The surface this nanobody covers is made mostly of loops. It offers a cluster of prolines and aromatic rings, stretches of exposed backbone that can form hydrogen bonds, and a small hydrophobic patch where a helix meets a loop. The target is a MORN repeat variant from Flavobacteriaceae.

Target sequence: MQQMPIQQHQFYIPTIKDTHEKFDIDRFQKNVKNERTIIEENNTIIEQIYFGGLLSHKEIIYYKNSPFRIIKLFYNNGNIQRKSVFFNYGNKGIEKGIWYEYDKEGKLIKETNYDEGYAFTWDDVLNYCVSNNIPITLGYQTTSTYDTSIERMHSKEFKRNVWKITYPDPTGVGTGKGFPLEVKILDGNTGKVLDTQKGGVLEPREN

Starting nanobody: QVQLQESGGGLVQAGGSLRLSCAASGNIFSLGYMGWYRQAPGKEREFVAAILNLGQTIYADSVKGRFTISRDNAKNTVYLQMNSLKPEDTAVYYCASNFGAYWGQGTQVTVSS

Predicted complex (target, then binder):
């Protein structure tokens, strides 16, 4: 097996804090089009969406050099309900770090640490991906693509927490039935490669 | 939406060189995977080379050491430098982004013996 040097990723890693926030309704109303606003800045794109109801607004923040998004939900009085960070490409978005939830009056009522049980961290997984030429989609992408998915789960087969990385084979050729993929299963605490699976196909992401 | 335009193909003698270009246009917030593929008459399209967002390069075994992929982010252009060309390299060469979400129309490369 070929051993490659560990390469440090240079992705921006967004952070969130447990501070109170309020949605800027006036700014949204000045820019809204079909219940949605896009605000483009140098290194960020901010998407704001009106849904109505108790949780009336959602804000998604994309970063030019990051595979992570910040997602914020707001009550209809403008107070923050939840702050979260997602790796949000591929088949399913997956949580990163500590998320914060608030009541309608702005009091912090819940913290959830989604990284517990994984000593092989998100940074370690991203370093692994870069070192092994596993593609990582960045920033705001408006079209269907074949994106790398990263998941965490307790594996019954390996009797431990694992990272599962499902990615388009960078040497693959797409067909009418999908695009070739590979899967790496890594030990959740050491990062040891437990399995490599080939022969599957990715279907294009809809929407 | 991204549009891709290849250029630089042509007729060349075996042992010669060509440089292909792929200019990308449209609304591009960040570049990702860019690849070159080729298709010879009567054959399936095959992978040639790819460049990932941090500059990592990947080559098909048949072209390693002879072809070099590179990218100029200021111009949104990807290049394929093809050296020591062989008749087996004759094909239509296609540029692709995002693993085939967008394709160019292709450029013919013909290598005479």
């Amino acid at each position: 097996m070929q051993q490659m040097p560990i390469q440090q990723h240079q992705f921006y890693i967004p952070t969130i804090k447990d501070t109170h926030e309020k949605f800027d309704i006036d700014r949204f109303q000045k820019n809204v089009k079909n219940e949605r606003t896009i605000i483009e800045e140098n290194n960020t794109i901010i998407e704001q969406i009106y849904f109505g109801g108790l949780l009336s607004h959602k804000e998604i923040i994309y970063y030019k050099n990051s595979p992570f998004r910040i997602i914020k939900l707001f009550y209809n009085n403008g107070n923050i309900q939840r702050k979260s960070v997602f790796f949000n490409y591929g088949n399913k978005g997956i949580e990163k770090g500590i998320w914060y939830e608030y009541d309608k009056e702005g009091k912090l009522i819940k913290e959830t640490n989604y990284d517990e049980g994984y000593a092989f961290t998100w940074d370690d997984v991203l370093n692994y991906c870069v070192s092994n030429n596993i593609p990582i989609t960045l920033g705001y992408q408006t079209t269907s693509t074949y994106d790398t998915s990263i998941e965490r789960m307790h594996s019954k087969e390996f009797k431990r927490n694992v990272w599962k990385i499902t990615y388009p084979d960078p040497t693959g050729v797409g067909t009418g039935k999908g695009f070739p993929l590979e899967v790496k299963i890594l030990d959740g605490n050491t990062g040891k490669v437990l399995d490599t699976q080939k022969g599957g196909v990715l279907e294009p992401r809809e929407n | 939406q991204v549009q891709l335009q290849e250029s630089g193909g042509g007729l060349v003698q075996a042992g010669g060189s060509l440089r292909l270009s792929c200019a990308a246009s449209g609304n591009i917030f960040s570049l990702g995977y860019m690849g070159w593929y080729r298709q010879a008459p009567g054959k399936e399209r095959e992978f040639v080379a790819a460049i990932l967002n941090l500059g990592q390069t990947i080559y098909a075994d048949s072209v390693k050491g002879r072809f070099t992929i590179s990218r100029d982010n200021a111009k949104n252009t990807v290049y394929l430098q093809m050296n020591s060309l062989k008749p087996e390299d004759t094909a239509v060469y296609y540029c692709a982004s995002n693993f085939g979400a967008y394709w160019g129309q292709g450029t013919q490369v013909t290598v005479s013996s």

Every structure and every judgment about binding here comes from prediction, and none has been measured. Residues are numbered sequentially along each chain, not by an antibody scheme. Each step mutates the working design, meaning the best binder so far, and is compared with it. Mutated residues always belong to the binder, and the partners they touch belong to the target.

Step 1 changes Phe29 to Tyr and Tyr33 to Gly in CDR1, and Phe99 to Ile in CDR3. Phe29 rests against the target's Ile45, Lys64, Gly139 and Tyr140. Tyr33 lies on Pro170 and hydrogen bonds to its backbone, while Phe99 sits among Pro135, Tyr146, Pro168 and Phe179. The combination is expected to reduce affinity sharply and is dropped. No reliable binding pose emerges. Removing ring surface from the proline cluster is a plausible cause, though no single mutation can be blamed.

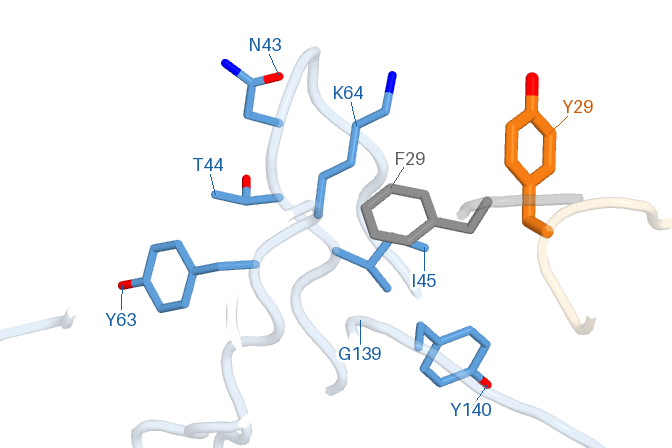
Phe29 to Tyr, overlaid on the earlier pose near target Ile45, Lys64 and Tyr140, with the old side chain gray, the new one orange and target residues blue. Here and below, any dashes link polar atoms that lie close in one sampled model; the text counts only contacts that most of the models share.

Step 2 makes Phe29 to Gln, Ile58 to Leu and Phe99 to Leu. The phenylalanines have the contacts just described, and Ile58, in CDR2, touches the target's Asn133 and Pro170. Reduced affinity is expected, so the starting design stays. The variant cannot be placed with confidence, perhaps because glutamine and leucine are poor substitutes for broad, flat rings.

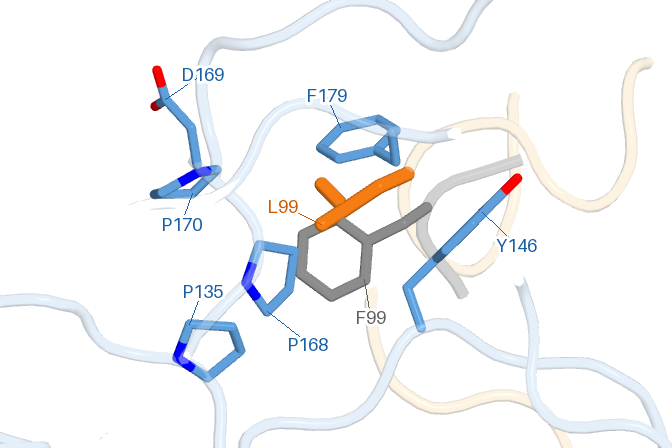
Phe99 to Leu, with target Pro135, Tyr146, Pro168 and Phe179.

Step 3 is a single CDR2 mutation, Leu54 to Gly. The leucine covers the target's hydrophobic patch at Phe11 and Val130. Its removal is expected to reduce affinity and is not kept. Glycine only grazes Phe11, and the binder shifts: its Gln56 settles against Val130, but its Tyr33 and Tyr37 lose their hydrogen bonds to the target backbone. A nonpolar side chain here probably helps anchor the whole pose.

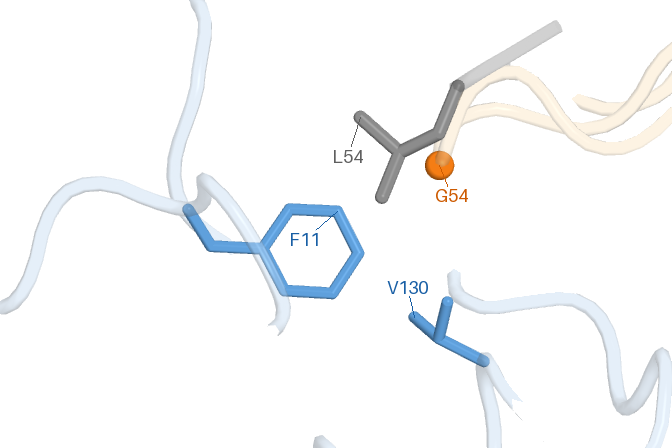
Leu54 to Gly, beside target Phe11 and Val130.

Step 4 changes Ala50 to Tyr, at a CDR2 position that just brushes the target's Pro170. This is expected to reduce affinity, and alanine stays. With no dependable pose to inspect, we can only suspect that the large ring crowds the target loop.

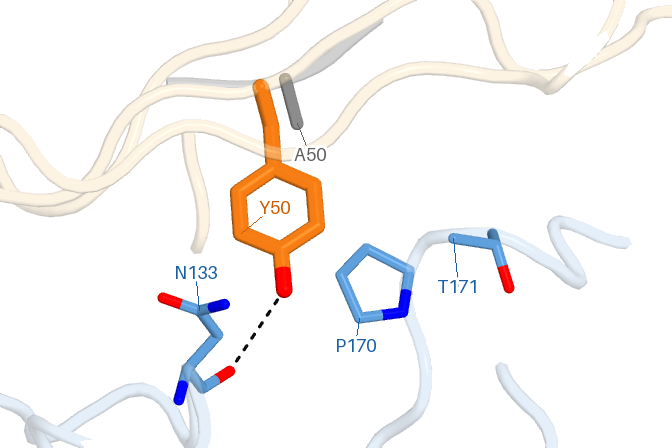
Ala50 to Tyr, near target Asn133, Pro170 and Thr171.

Step 5 combines Tyr33 to Phe, Phe99 to Pro and Ala101 to Arg. Tyr33 is bonded to the backbone of the target's Pro170, Phe99 occupies the proline cluster, and Ala101, in CDR3, scarcely reaches Ser144. Together these mutations are expected to enhance affinity greatly, and the variant becomes the working design.

In the shifted pose, Phe33 takes over the cluster, contacting Pro135, Pro168, Pro170 and Phe179. Pro99 lies against Asp147, and Arg101 stretches along Tyr146, Lys177, Gly178 and Pro204. The binder's framework joins in, with Tyr37 moving its hydrogen bond from the backbone of Gly172 to that of Pro170 and also meeting Phe179. Without its hydroxyl, ring 33 may fit better into nonpolar surroundings, but the gain belongs to the mutations as a set.

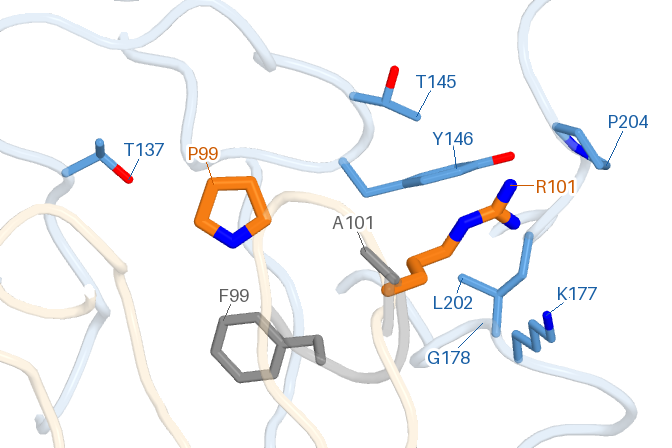
Phe99 to Pro and Ala101 to Arg, with the old binder overlaid on the new pose, near target Thr137, Tyr146, Lys177 and Pro204.

Step 6 makes Gly32 to Arg, Phe33 to Tyr and Pro99 to Phe. Gly32, in CDR1, skims the target's Pro135, Ile136 and Thr137, Phe33 fills the cluster, and Pro99 touches Asp147. A large reduction in affinity is expected, and the working design stands. Arg32 gains a salt bridge to Asp147 and hydrogen bonds to Gln141 and the Thr143 backbone. However, the pose moves, Phe99 reclaims the cluster, Tyr33 keeps only Pro170, and the binder's Tyr37 and Asn98 leave Phe179. Attractive new polar contacts apparently do not repay this rearrangement.

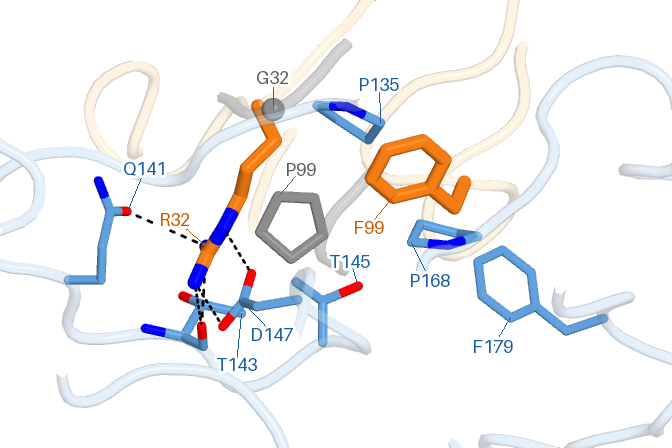
Pro99 to Phe and Gly32 to Arg, with the old binder overlaid on the new pose, near target Pro135, Gln141, Asp147 and Phe179.

Step 7 changes Leu31 to Tyr, Phe33 to Met and Leu52 to Arg. Leu31 makes glancing contact with the target's Thr137 and Gln141, Phe33 holds the cluster, and Leu52, in CDR2, rests on Asn133 and Pro135. The set is expected to reduce affinity severely and is discarded. No convincing pose is found. A flexible chain in place of the ring, or a charge beside Pro135, could each unsettle the nonpolar core.

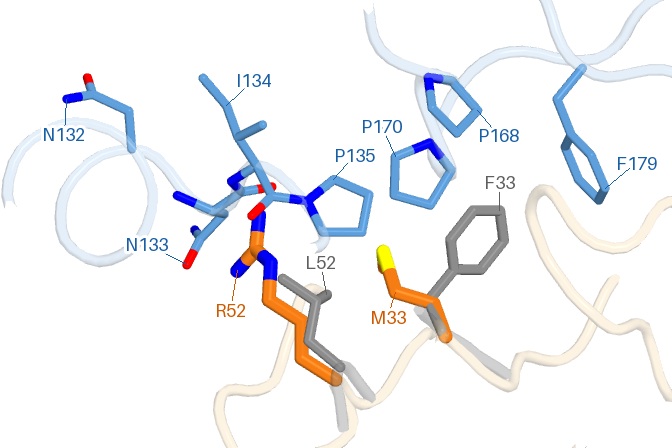
Phe33 to Met and Leu52 to Arg, overlaid on the earlier pose near target Asn133, Pro135, Pro170 and Phe179.

Step 8 changes Ser30 to Trp in CDR1. The serine lies against the target's Gln141 and hydrogen bonds to it through both side chain and backbone. Predicted affinity is essentially unchanged, so serine stays. Tryptophan reaches Ile45, Lys64, Leu138 and Gly139, and its backbone bonds to that of Leu138. The added contact may merely offset the lost bonds and the cost of accommodating a bulky ring.

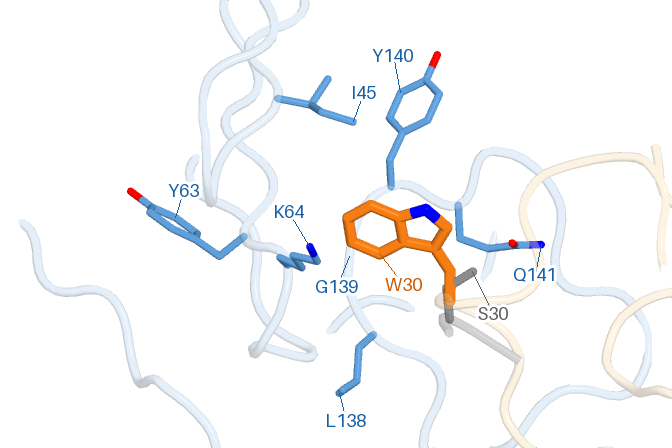
Ser30 to Trp, with target Ile45, Lys64, Leu138 and Gln141.

Step 9 brings Leu54 to Glu, Gln56 to Tyr and Ala96 to Leu. Leu54 touches the target's Phe11, its CDR2 neighbor Gln56 bonds to the Val130 backbone, and Ala96, in CDR3, is at the edge of contact with Phe179. We expect these to reduce affinity strongly, and none is kept. The pose is uncertain. A carboxylate on the hydrophobic patch is one likely liability, although the two enlarged side chains could also interfere.

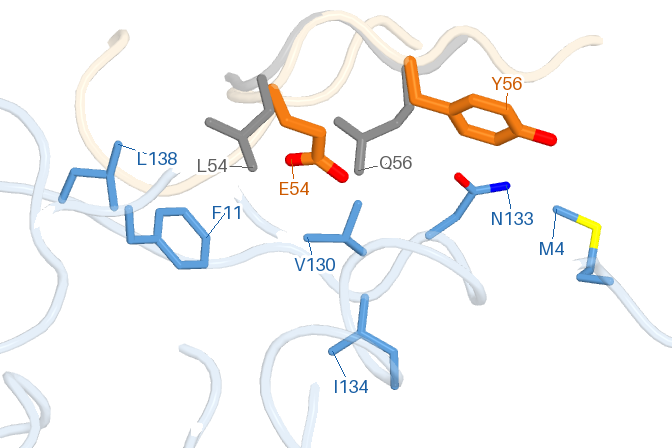
Leu54 to Glu and Gln56 to Tyr, overlaid on the earlier pose near target Phe11, Val130 and Asn133.

Step 10 makes Phe33 to Tyr, Leu54 to Gly and Arg101 to Met. Phe33 sits in the target's proline cluster, Leu54 on Phe11, and Arg101 along Tyr146, Lys177, Gly178 and Pro204. Much reduced affinity is expected, and the variant is set aside. In a shifted pose, Tyr33 retains only Pro170, Gly54 hardly meets the patch, and Met101 lies against Arg205. As in step 6, the binder's Tyr37 and Asn98 lose Phe179, which casts suspicion on the shared Tyr33 without isolating it.

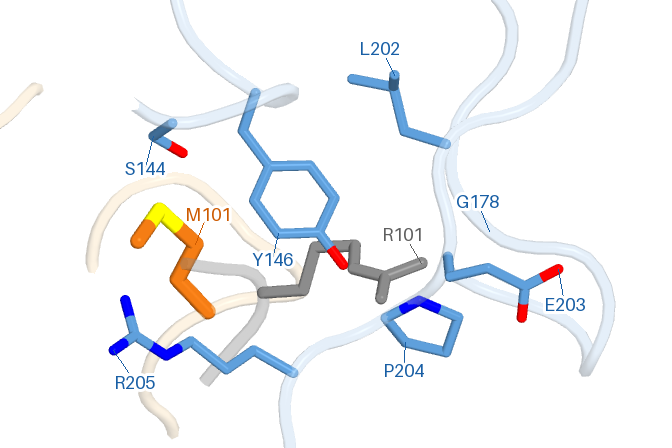
Arg101 to Met, with target Tyr146, Gly178, Pro204 and Arg205.

Step 11 changes Ser30 to Gly, removing the side chain that bonds to the target's Gln141. This mutation is expected to enhance affinity, and it enters the working design. The Gly30 backbone bonds to the Leu138 backbone. Elsewhere in the binder, the Gly32 backbone bonds to Thr137, Pro99 touches that same threonine, and Leu54 regains Val130. Tryptophan also made the Leu138 bond, so that bond alone cannot explain the gain. Glycine probably lets the loop settle close without any bulk to accommodate.

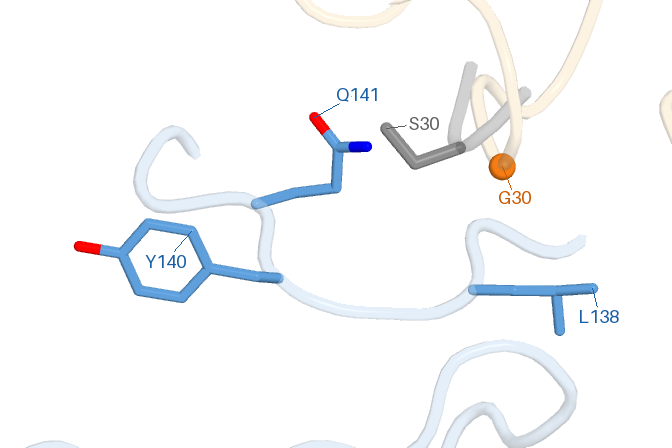
Ser30 to Gly, beside target Leu138, Tyr140 and Gln141.

Step 12 combines Phe33 to Tyr, Leu54 to Phe and Arg101 to Ala. Phe33 occupies the cluster, Leu54 covers the target's Phe11 and Val130, and Arg101 bonds to Tyr146 while lying along it, Lys177 and Gly178. The trio is expected to reduce affinity by a wide margin and is not carried forward. Phe54 keeps the leucine's partners, but Tyr33 misses Pro168 and Phe179, and Ala101 holds only Tyr146. These contacts suggest that the cost lies at positions 33 and 101.

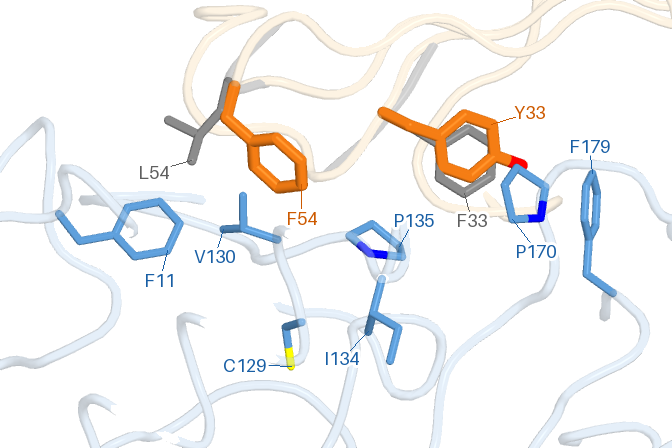
Phe33 to Tyr and Leu54 to Phe, with target Phe11, Val130, Pro135 and Pro170.

Step 13 shortens Gln56 to Asn, at the position that bonds to the backbone of the target's Val130. No appreciable change in affinity is expected, and the working design keeps glutamine. Asparagine preserves that bond and adds others to Gln7 and Asn133. Surface hydrogen bonds compete with water, which may be why these bring so little.

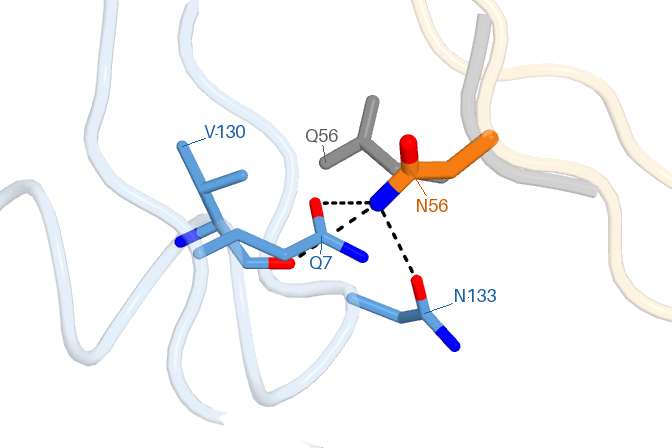
Gln56 to Asn, with target Gln7, Val130 and Asn133.

Step 14 makes Leu31 to Phe, Leu54 to Phe and Gln56 to Asn. Leu31 only brushes the target's Thr137 and Gln141, Leu54 covers the hydrophobic patch, and Gln56 bonds to the Val130 backbone. Enhanced affinity is expected, and all three join the working design. Phe31 rests on Gln141, Phe54 covers Phe11 and Val130, and Asn56 repeats its bonds from step 13, although the binder's Gly32 loses its bond to Thr137. Since Asn56 alone is neutral, one or both new rings probably contribute, but their effects cannot be separated.

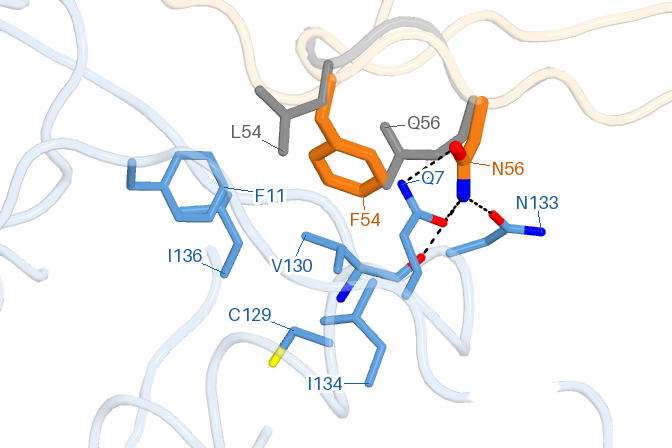
Leu54 to Phe and Gln56 to Asn, with target Gln7, Phe11, Val130 and Asn133.

Step 15 changes Gly30 to Arg, Asn53 to Arg and Asn98 to Ala. Gly30 pairs with the backbone of the target's Leu138. Asn53, in CDR2, bonds to the Ile136 backbone and touches Leu138, and Asn98, in CDR3, lies on Phe179. These mutations are expected to reduce affinity steeply and are dropped. No trustworthy pose results, possibly because long, charged side chains do not fit where small residues approach the target's backbone.

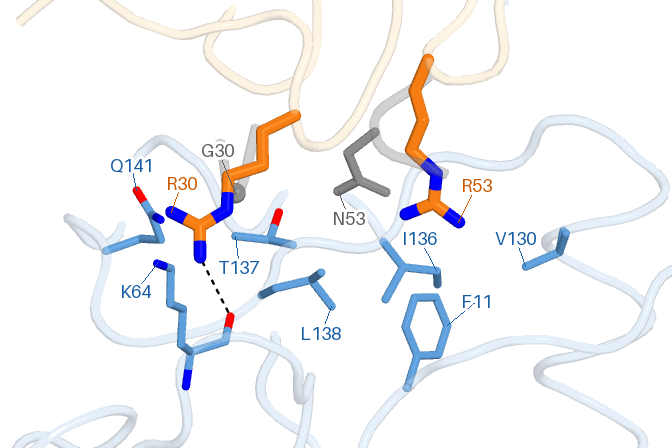
Asn53 to Arg and Gly30 to Arg, near target Ile136, Leu138 and Gln141.

Step 16 makes Phe29 to Ser, Asn53 to Asp and Asn98 to Val. Phe29 now leans on the target's Lys64 and Asn65, and the asparagines have the contacts just described. The expected effect is a large reduction in affinity, leaving the working design as it is. Ser29 only grazes Gln141, Asp53 bonds to the backbone of Leu138 instead of Ile136, and Val98 touches Asp147, Pro168 and Phe179. The binder's Gly30 loses its backbone bond and Phe31 leaves Gln141, so a loosened CDR1 may outweigh the contacts gained elsewhere.

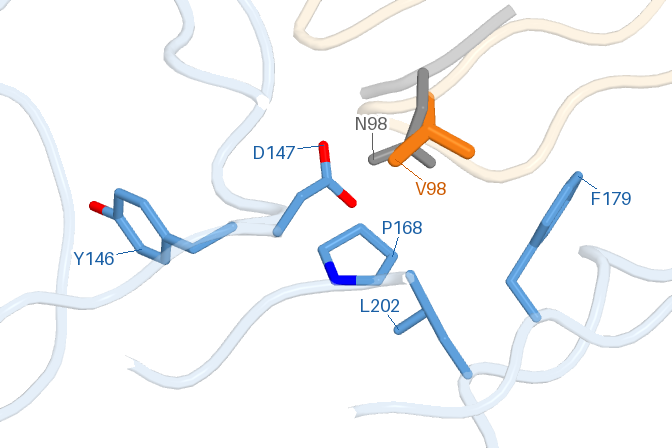
Asn98 to Val, with target Asp147, Pro168 and Phe179.

The best design overall is the one from step 14, with a confidently modelled interface and a predicted affinity far above the start. It carries Ser30 to Gly, Leu31 to Phe, Tyr33 to Phe, Leu54 to Phe, Gln56 to Asn, Phe99 to Pro and Ala101 to Arg.

Final sequence: QVQLQESGGGLVQAGGSLRLSCAASGNIFGFGFMGWYRQAPGKEREFVAAILNFGNTIYADSVKGRFTISRDNAKNTVYLQMNSLKPEDTAVYYCASNPGRYWGQGTQVTVSS

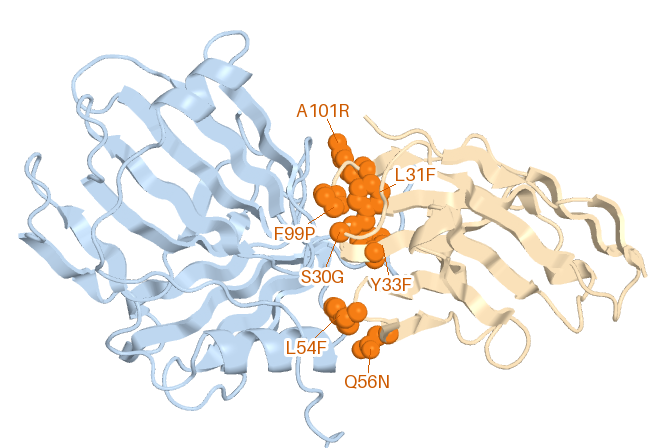
The whole final complex, with the target pale blue, the binder pale orange and side chains that differ from the start as orange spheres.

Above all, the predictions favor a binder with phenylalanine at position 33, seated among the target's Pro135, Pro168, Pro170 and Phe179, together with a compact proline at 99 and a long arginine at 101. The binder's framework supports this core, with Tyr37, Arg45 and Trp103 bonding to the target backbone between Pro170 and Lys177, and Phe47 resting on the same loop.

They also favor leucine or phenylalanine at binder position 54, over the target's Phe11 and Val130, and glycine at 30 and asparagine at 53, against the backbone of Leu138 and Ile136. Phenylalanines at 29 and 31 and either amide at 56 suit the rim, though the rings' individual value is untested.

The predictions disfavor glycine at 54 and tyrosine at 50, each on its own. From combinations, and so less certainly, they also argue against replacing the binder's Phe33, even with tyrosine, against giving up Arg101, and against introducing charges at positions 30, 32 and 52 to 54.